# A minibinder for a Bradyrhizobium DUF6881 protein

The starting design is a 78-residue minibinder that lays its strands and the tip of its first helix against a DUF6881 domain-containing protein from Bradyrhizobium. The structures and binding effects described here, however believable, come from computation and not from measurement.

Target: MTELPPSPSLGPPHSYFHAVWHAAREDEPVEWYDELDVEGYSIRCVRKYRDGRLEAHSYQSENWRDVMPEGPFPPTEDIDRNPEFSARDISKTEFEIPWSQANRSSTEPQSSGG

Starting design: RPRRYPRLRRALKQAKREGAELEFDPDANAYTIEAPSQRIRFYVLPSSPDGEAELVAYNPFLPGTVLLSDVRRWLAEQ

Modelled complex:
Amino acid sequence: MTELPPSPSLGPPHSYFHAVWHAAREDEPVEWYDELDVEGYSIRCVRKYRDGRLEAHSYQSENWRDVMPEGPFPPTEDIDRNPEFSARDISKTEFEIPWSQANRSSTEPQSSGG
Amino acid sequence: RPRRYPRLRRALKQAKREGAELEFDPDANAYTIEAPSQRIRFYVLPSSPDGEAELVAYNPFLPGTVLLSDVRRWLAEQ
């Protein structure tokens, strides 16, 4: 594998949001979690699908060009104003929960009967 | 930092090849381009004080915000 193409210039983590997309179709993520820099560019993200599957992505992923947002997100309140979405700011701790879950799922399925 | 939007621009080019044009959908408060293989929405954001929409588009991409003037220019480039 050749070196990854240059990623966008990103600042350090600044904020986190969680959104629910009420109009998501069956193959589309129903929930979004993003770690953003001060300009609104996504640094890490988790997408949750209707069946509960989680996908975690970052610029460390080989396929980042296919999965990472291409532009900055607007302020969370602007997303929340559209009735197709509900969006809120969250803490880093709240982001780390789905992030850790997604990375555990990609390594090994959860099948403990719980 | 230049955001080139390669996935969005490819989708727009394909929609243009299929004969679609950018239309305002008042029910969604969004500009849409709808073609057999591509359906893209650009939601109008209140943070566009000069009359240009800043948009959140999802399917097939999550590009975040983009200027409507850039979208129109890319469509005109064929």
């Amino acid at each position: 594998m050749t070196e990854l193409p240059p990623s966008p210039s990103l600042g350090p983590p600044h904020s986190y949001f969680h959104a629910v997309w009420h109009a998501a179709r069956e193959d589309e993520p129903v929930e979004w979690y993003d770690e953003l820099d001060v300009e609104g560019y996504s640094i890490r993200c988790v997408r949750k699908y209707r069946d509960g599957r989680l996908e975690a992505h970052s610029y460390q992923s080989e396929n980042w060009r296919d999965v990472m947002p291409e532009g900055p997100f607007p302020p969370t309140e602007d997303i929340d104003r559209n009735p197709e979405f509900s969006a809120r700011d969250i803490s880093k701790t709240e982001f780390e929960i789905p992030w850790s879950q997604a990375n555990r799922s990609s390594t090994e399925p959860q099948s403990s009967g719980g | 930092r230049p955001r080139r939007y390669p996935r969005l621009r490819r989708a727009l080019k394909q929609a243009k090849r299929e004969g679609a044009e950018l239309e305002f959908d008042p029910d969604a408060n969004a500009y849409t381009i709808e073609a057999p293989s591509q359906r893209i929405r650009f939601y109008v954001l209140p943070s566009s004080p000069d009359g240009e929409a800043e948009l959140v588009a999802y399917n097939p991409f999550l590009p975040g915000t983009v200027l409507l003037s850039d979208v129109r220019r890319w469509l005109a480039e064929q």

The binder's Tyr5, Pro6, Arg7 and Leu8 gather around target Glu70, while its Thr65 pairs backbone to backbone with target Pro72. Binder Arg41 and Tyr43 meet target Glu84, and binder Tyr58 rests on target Trp21 and Trp32. Every substitution is in the binder, and each candidate is compared with the working design, the best one so far.

## The sheet and its flanking loops

Is predicted binding better after Tyr43→Lys/Pro46→Ala/Tyr58→Ile? No, it is far worse. On strand 3, Lys43 forms a salt bridge with target Glu84 but gives up the tyrosine's packing on target Asn82 and Phe85. Ala46 loses the loop's contact with target Asp78 and Arg81, and Ile58 on strand 4 keeps only target Trp21. The pose shifts, and a new charge pair apparently cannot repay so much lost packing.

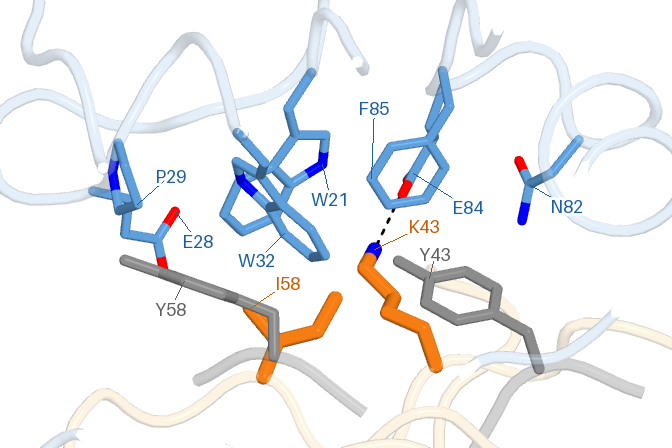
Tyr58→Ile and Tyr43→Lys near target Trp21, Trp32 and Glu84, with old side chains gray, new ones orange and target residues blue. Throughout, dashed lines are the polar contacts of just the one model drawn; some don't hold up in repeat predictions, and the text doesn't count them.

Would Leu45→Glu be preferred over the working design? No, the working design is predicted to bind far better. Leu45, in a loop, packs against target Pro74, whereas the glutamate candidate has no reliable placement on the target. A carboxylate probably suits neither that nonpolar ring nor the nearby target Asp78.

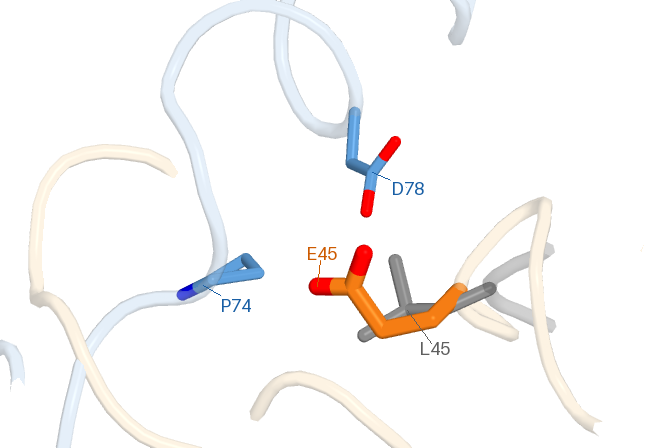
Leu45→Glu, laid onto the earlier pose, beside target Pro74 and Asp78.

What does Asp27→Glu do to binding strength? Predicted strength increases, and this becomes the working design. Neither residue at this loop position holds the target steadily, so the effect looks indirect. Neighboring Ala28 gains a backbone hydrogen bond to target Asn82 and packs on target Glu84, although binder Asp25 nears that same negative charge and Arg7 loses some contacts.

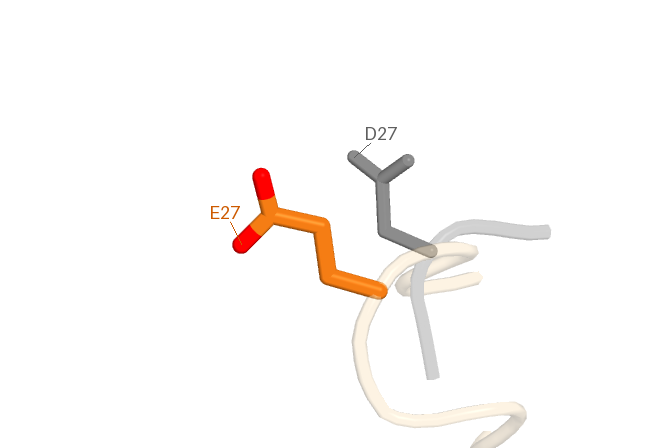
Asp27→Glu, with no target residue close enough to draw.

## The first helix, strand 3 and the turn into strand 5

Does Arg7→Val/Arg39→Tyr/Ala57→Gly improve predicted binding? No, it weakens it. In the helix, Val7 keeps the backbone bond to target Glu70 but loses target Asp66. On strand 3, Arg39 has a salt bridge to target Glu28 and a hydrogen bond to the backbone of target Ala23; tyrosine retains only the packing on target Arg25. Gly57 largely surrenders alanine's packing on target Trp21 and Trp32. Any of these losses could matter.

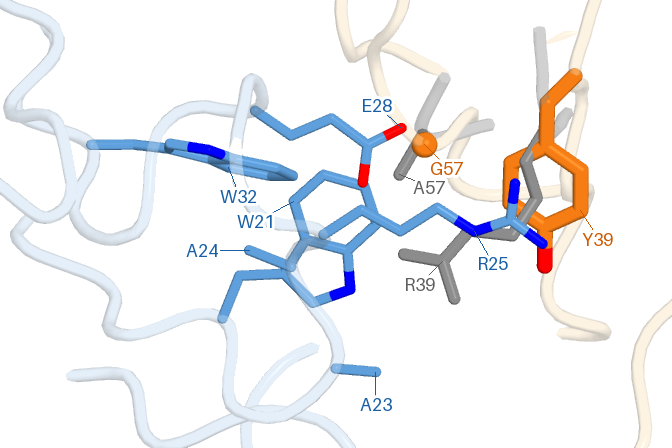
Arg39→Tyr and Ala57→Gly near target Trp21, Arg25, Glu28 and Trp32.

Is Arg7→His/Arg39→Tyr/Leu62→Tyr favored over the working design? No, its predicted binding is far weaker. No dependable pose emerges, so new contacts cannot be read. Both arginines' polar links are again at stake, and a larger ring replaces the lightly engaged Leu62 on strand 5, leaving the cause unresolved.

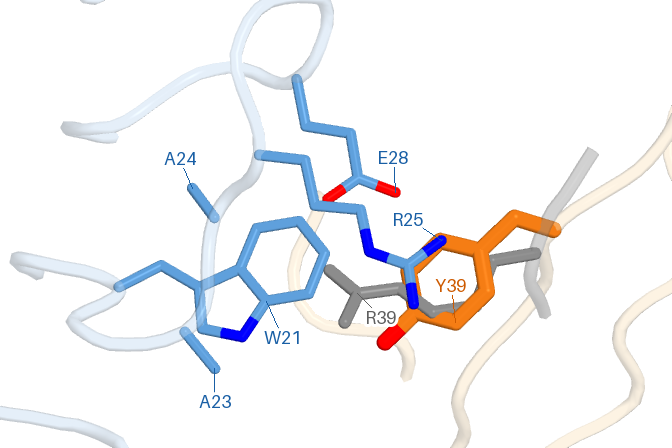
Arg39→Tyr, laid onto the earlier pose, near target Ala23, Arg25 and Glu28.

How does Pro60→Val/Phe61→Ala/Leu62→Gln affect binding? Predicted strength is about the same, and the working design stays. Positions 60 and 62 only graze the target before and after. Ala61 drops phenylalanine's packing on target Asp66 and Val67, while Arg7 regains backbone bonds to target Arg65 and Met68, perhaps offsetting the loss.

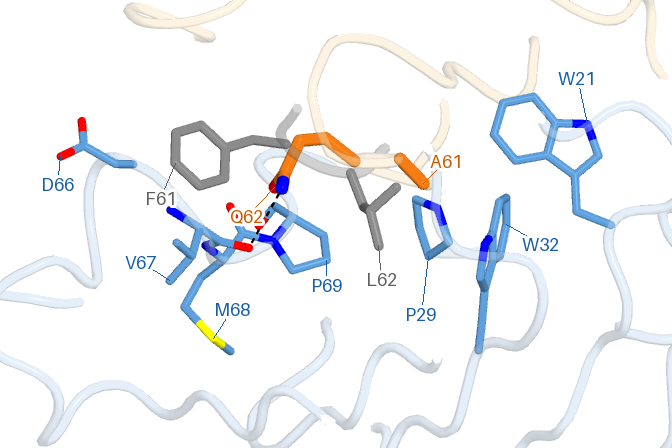
Phe61→Ala and Leu62→Gln near target Asp66, Val67, Met68 and Pro69, with the old binder laid onto the new pose.

Is binding better after Asn59→Gly/Pro60→Asp/Pro63→Asp? Yes, it is predicted to be, and all three carry forward. Gly59, like the asparagine, only brushes the target. Asp60 turns a marginal loop contact into packing on target Arg47 and a hydrogen bond to target Tyr49. Asp63 trades proline's contact with target Trp32 for backbone bonds to target Glu70 and Gly71, despite sharing Glu70's charge. Proline lacks a backbone NH, so replacing it plausibly allows this pairing, though no single substitution can be credited.

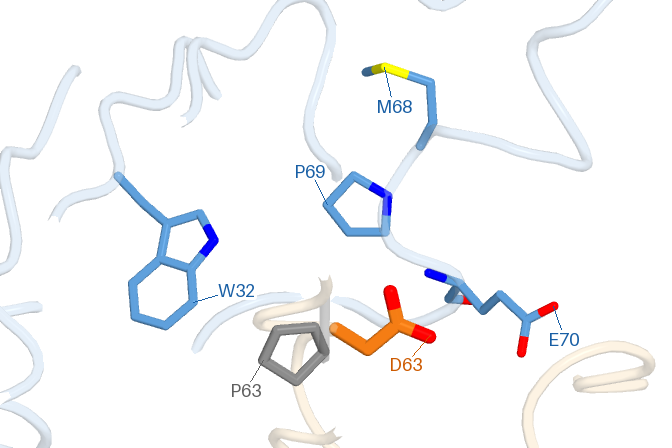
Pro63→Asp near target Trp32, Pro69 and Glu70.

## Around the target's Trp21

Would Tyr5→Phe/Pro6→Gln/Tyr43→Asn outdo the working design? No, it is expected to bind far less well. Ahead of the helix, Phe5 preserves packing on target Glu70 and Gly71, and Gln6 adds a backbone bond to Glu70. Asn43, however, loses tyrosine's hydrogen bonds to target Trp21 and Glu84 and scarcely reaches target Asn82 or Phe85. That shorter side chain is the likeliest cause.

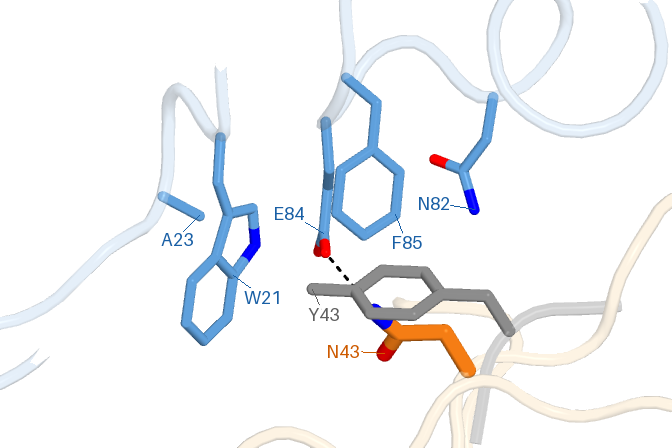
Tyr43→Asn near target Trp21, Asn82, Glu84 and Phe85.

What is the effect of Arg39→Met/Tyr58→Leu/Phe61→Leu? Modelled binding strength decreases. Methionine still lies against target Arg25 but cannot reproduce arginine's bonds to target Ala23 and Glu28. Tyr58 is by now peripheral, and its leucine replacement makes no steady contact. Leu61 only skims target Arg47 and Val67, where phenylalanine packs.

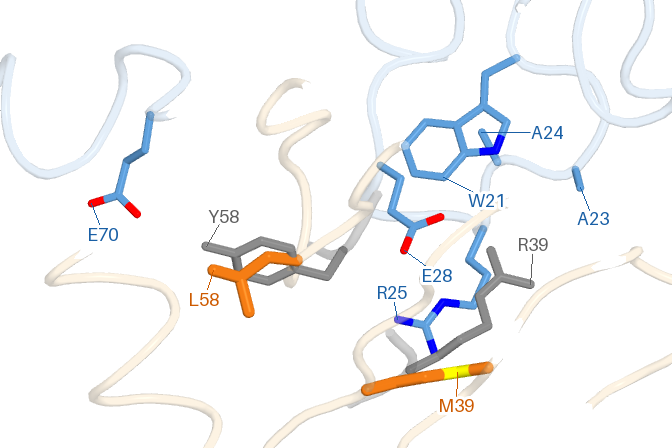
Arg39→Met and Tyr58→Leu near target Trp21, Arg25, Glu28 and Glu70.

Does Gly59→Met bring better binding? No, the prediction is worse. Glycine lightly touches target Glu28 and Pro29, methionine holds neither, and Arg39 loses its contacts with target Trp21 and Ala23. The turn may need a backbone shape that glycine adopts more easily.

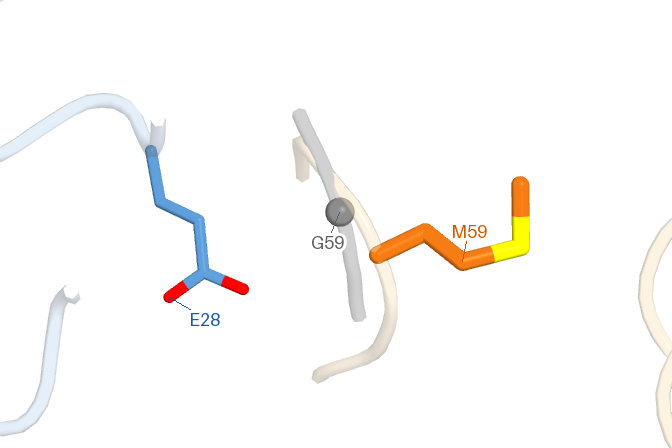
Gly59→Met beside target Glu28.

## The edges of the interface

Would Pro2→Arg/Glu54→Val/Leu67→Pro be preferred? Yes, it is predicted to bind better and becomes the working design. Near the N-terminus, Arg2 just reaches target Tyr41, while positions 54 on strand 4 and 67 in a loop have no steady contact before or after. Asp60 gains a backbone bond to target Trp32 and loses packing on target Tyr49. These small changes do not clearly explain the gain.

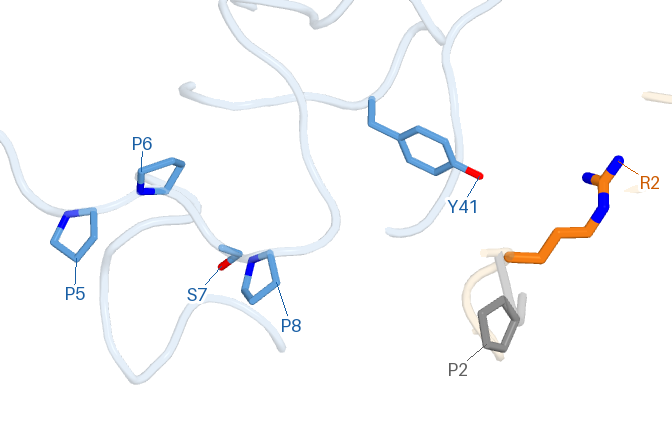
Pro2→Arg near target Tyr41 and the target's Pro5 to Pro8 stretch.

What impact does Arg2→Gln have? Predicted binding is essentially unaffected, so arginine stays. The faint touch on target Tyr41 disappears, suggesting that neither it nor the positive charge accounts for the preceding gain.

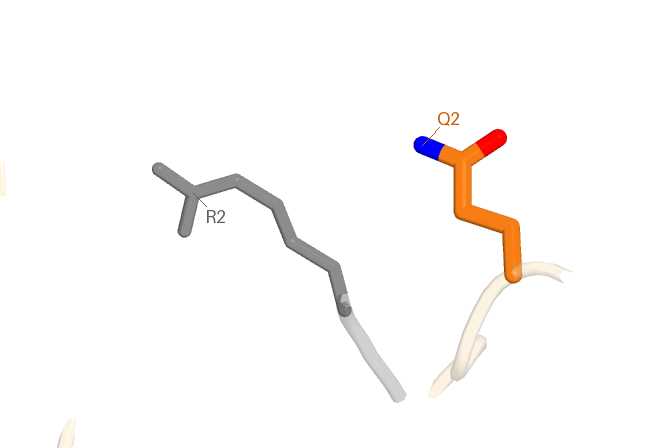
Arg2→Gln, with the old binder laid onto the new pose and no target residue close enough to draw.

## Strands 3 and 5

Is predicted binding better after Pro6→Tyr/Arg39→Gln/Thr65→Trp? No, it is far worse. Tyr6 picks up target Pro5 and Glu70. Gln39 hydrogen-bonds to target Arg25 but forfeits the salt bridge to target Glu28. Trp65 keeps the backbone pairing and spreads over target Pro72 to Pro74, yet lacks threonine's side-chain bond to Pro72. Binder Ser47 also releases target Asp78. The extra packing seems a poor trade for these polar links.

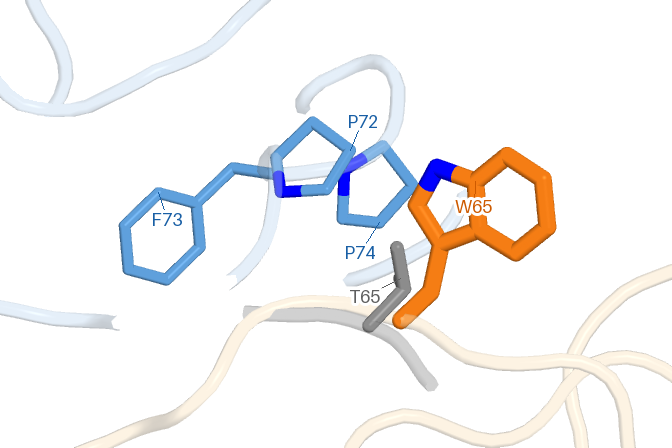
Thr65→Trp against target Pro72, Phe73 and Pro74.

Would Tyr5→Phe/Arg39→Phe/Leu62→Arg engage the target better than the working design? No, the working design has the stronger predicted binding. Phe5 packs as tyrosine does, while Phe39 keeps only target Arg25. Leu62 now nestles among target Phe17, Trp32, Phe73 and Phe85. Arginine leaves most of that aromatic pocket and approaches the like-charged target Arg47, which probably adds to the cost.

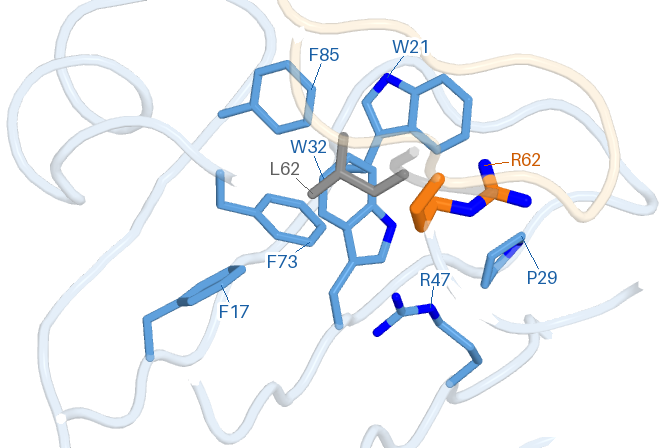
Leu62→Arg near target Phe17, Trp32, Arg47, Phe73 and Phe85.

How does Asn29→Gln/Tyr43→Phe/Gly64→Trp change binding strength? The computed strength falls sharply. Position 29, on strand 2, remains barely in contact with target Asn82. Phe43 still packs but has no hydroxyl for bonding to target Trp21 and Glu84. Trp64 presses on target Glu70 to Pro72, where glycine makes only light contact. The missing hydroxyl, crowding of the paired backbones, or both could be responsible.

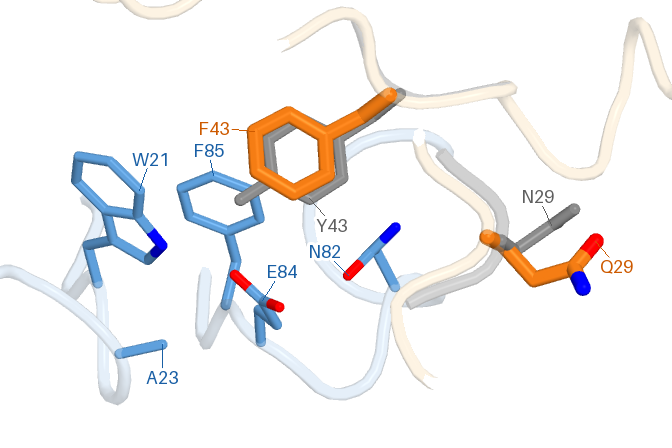
Tyr43→Phe and Asn29→Gln near target Trp21, Asn82, Glu84 and Phe85.

Does Ala28→Leu/Arg41→His/Asp63→Gln improve binding? No, the prediction is far worse. Leu28 loses the backbone bond to target Asn82, and the shorter His41 loses the salt bridge to target Glu84. Gln63 preserves the backbone pairing and removes a like charge beside target Glu70, but any relief appears to be outweighed.

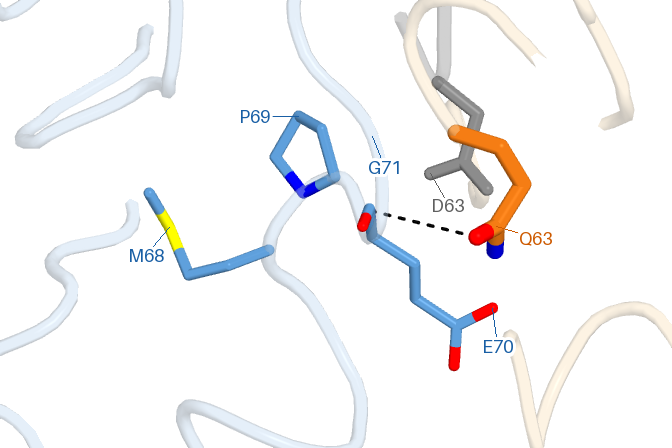
Asp63→Gln beside target Pro69, Glu70 and Gly71.

## The whole interface

The best design carries Pro2→Arg/Asp27→Glu/Glu54→Val/Asn59→Gly/Pro60→Asp/Pro63→Asp/Leu67→Pro. It is predicted to bind far better than the start, with a confidently modelled interface.

Final design: RRRRYPRLRRALKQAKREGAELEFDPEANAYTIEAPSQRIRFYVLPSSPDGEAVLVAYGDFLDGTVPLSDVRRWLAEQ

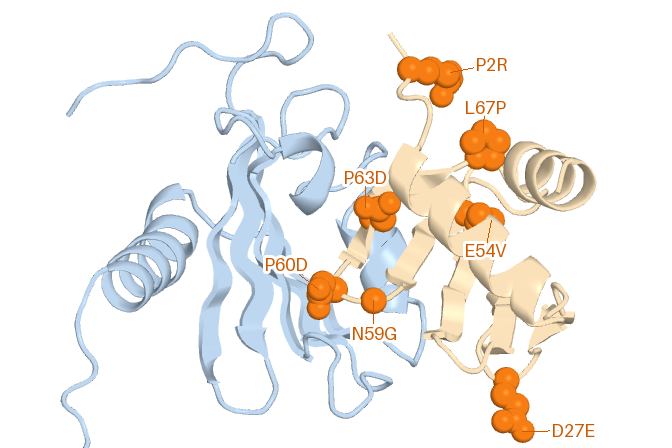
The final complex, with the target pale blue, the binder pale orange and side chains that differ from the start as orange spheres.

The predictions favor a binder that pairs its backbone with the target's Glu70 to Pro72 stretch through Asp63 and Thr65, while Arg7 bonds to the target backbone nearby. They favor glycine at 59, aspartate at 60 facing target Arg47 and Tyr49, and leucines at 45 and 62 against target Pro74 and the aromatic pocket. Strand 3 does best with long, positive arginines at 39 and 41 for target Glu28 and Glu84, and a tyrosine at 43 that both packs and hydrogen-bonds.

The clearest things to avoid are glutamate at 45 and methionine at 59, each tested alone. Combined substitutions also argue, less directly, against replacing Arg39, Arg41 or Tyr43, putting a positive charge at 62, or adding bulk at 64 and 65.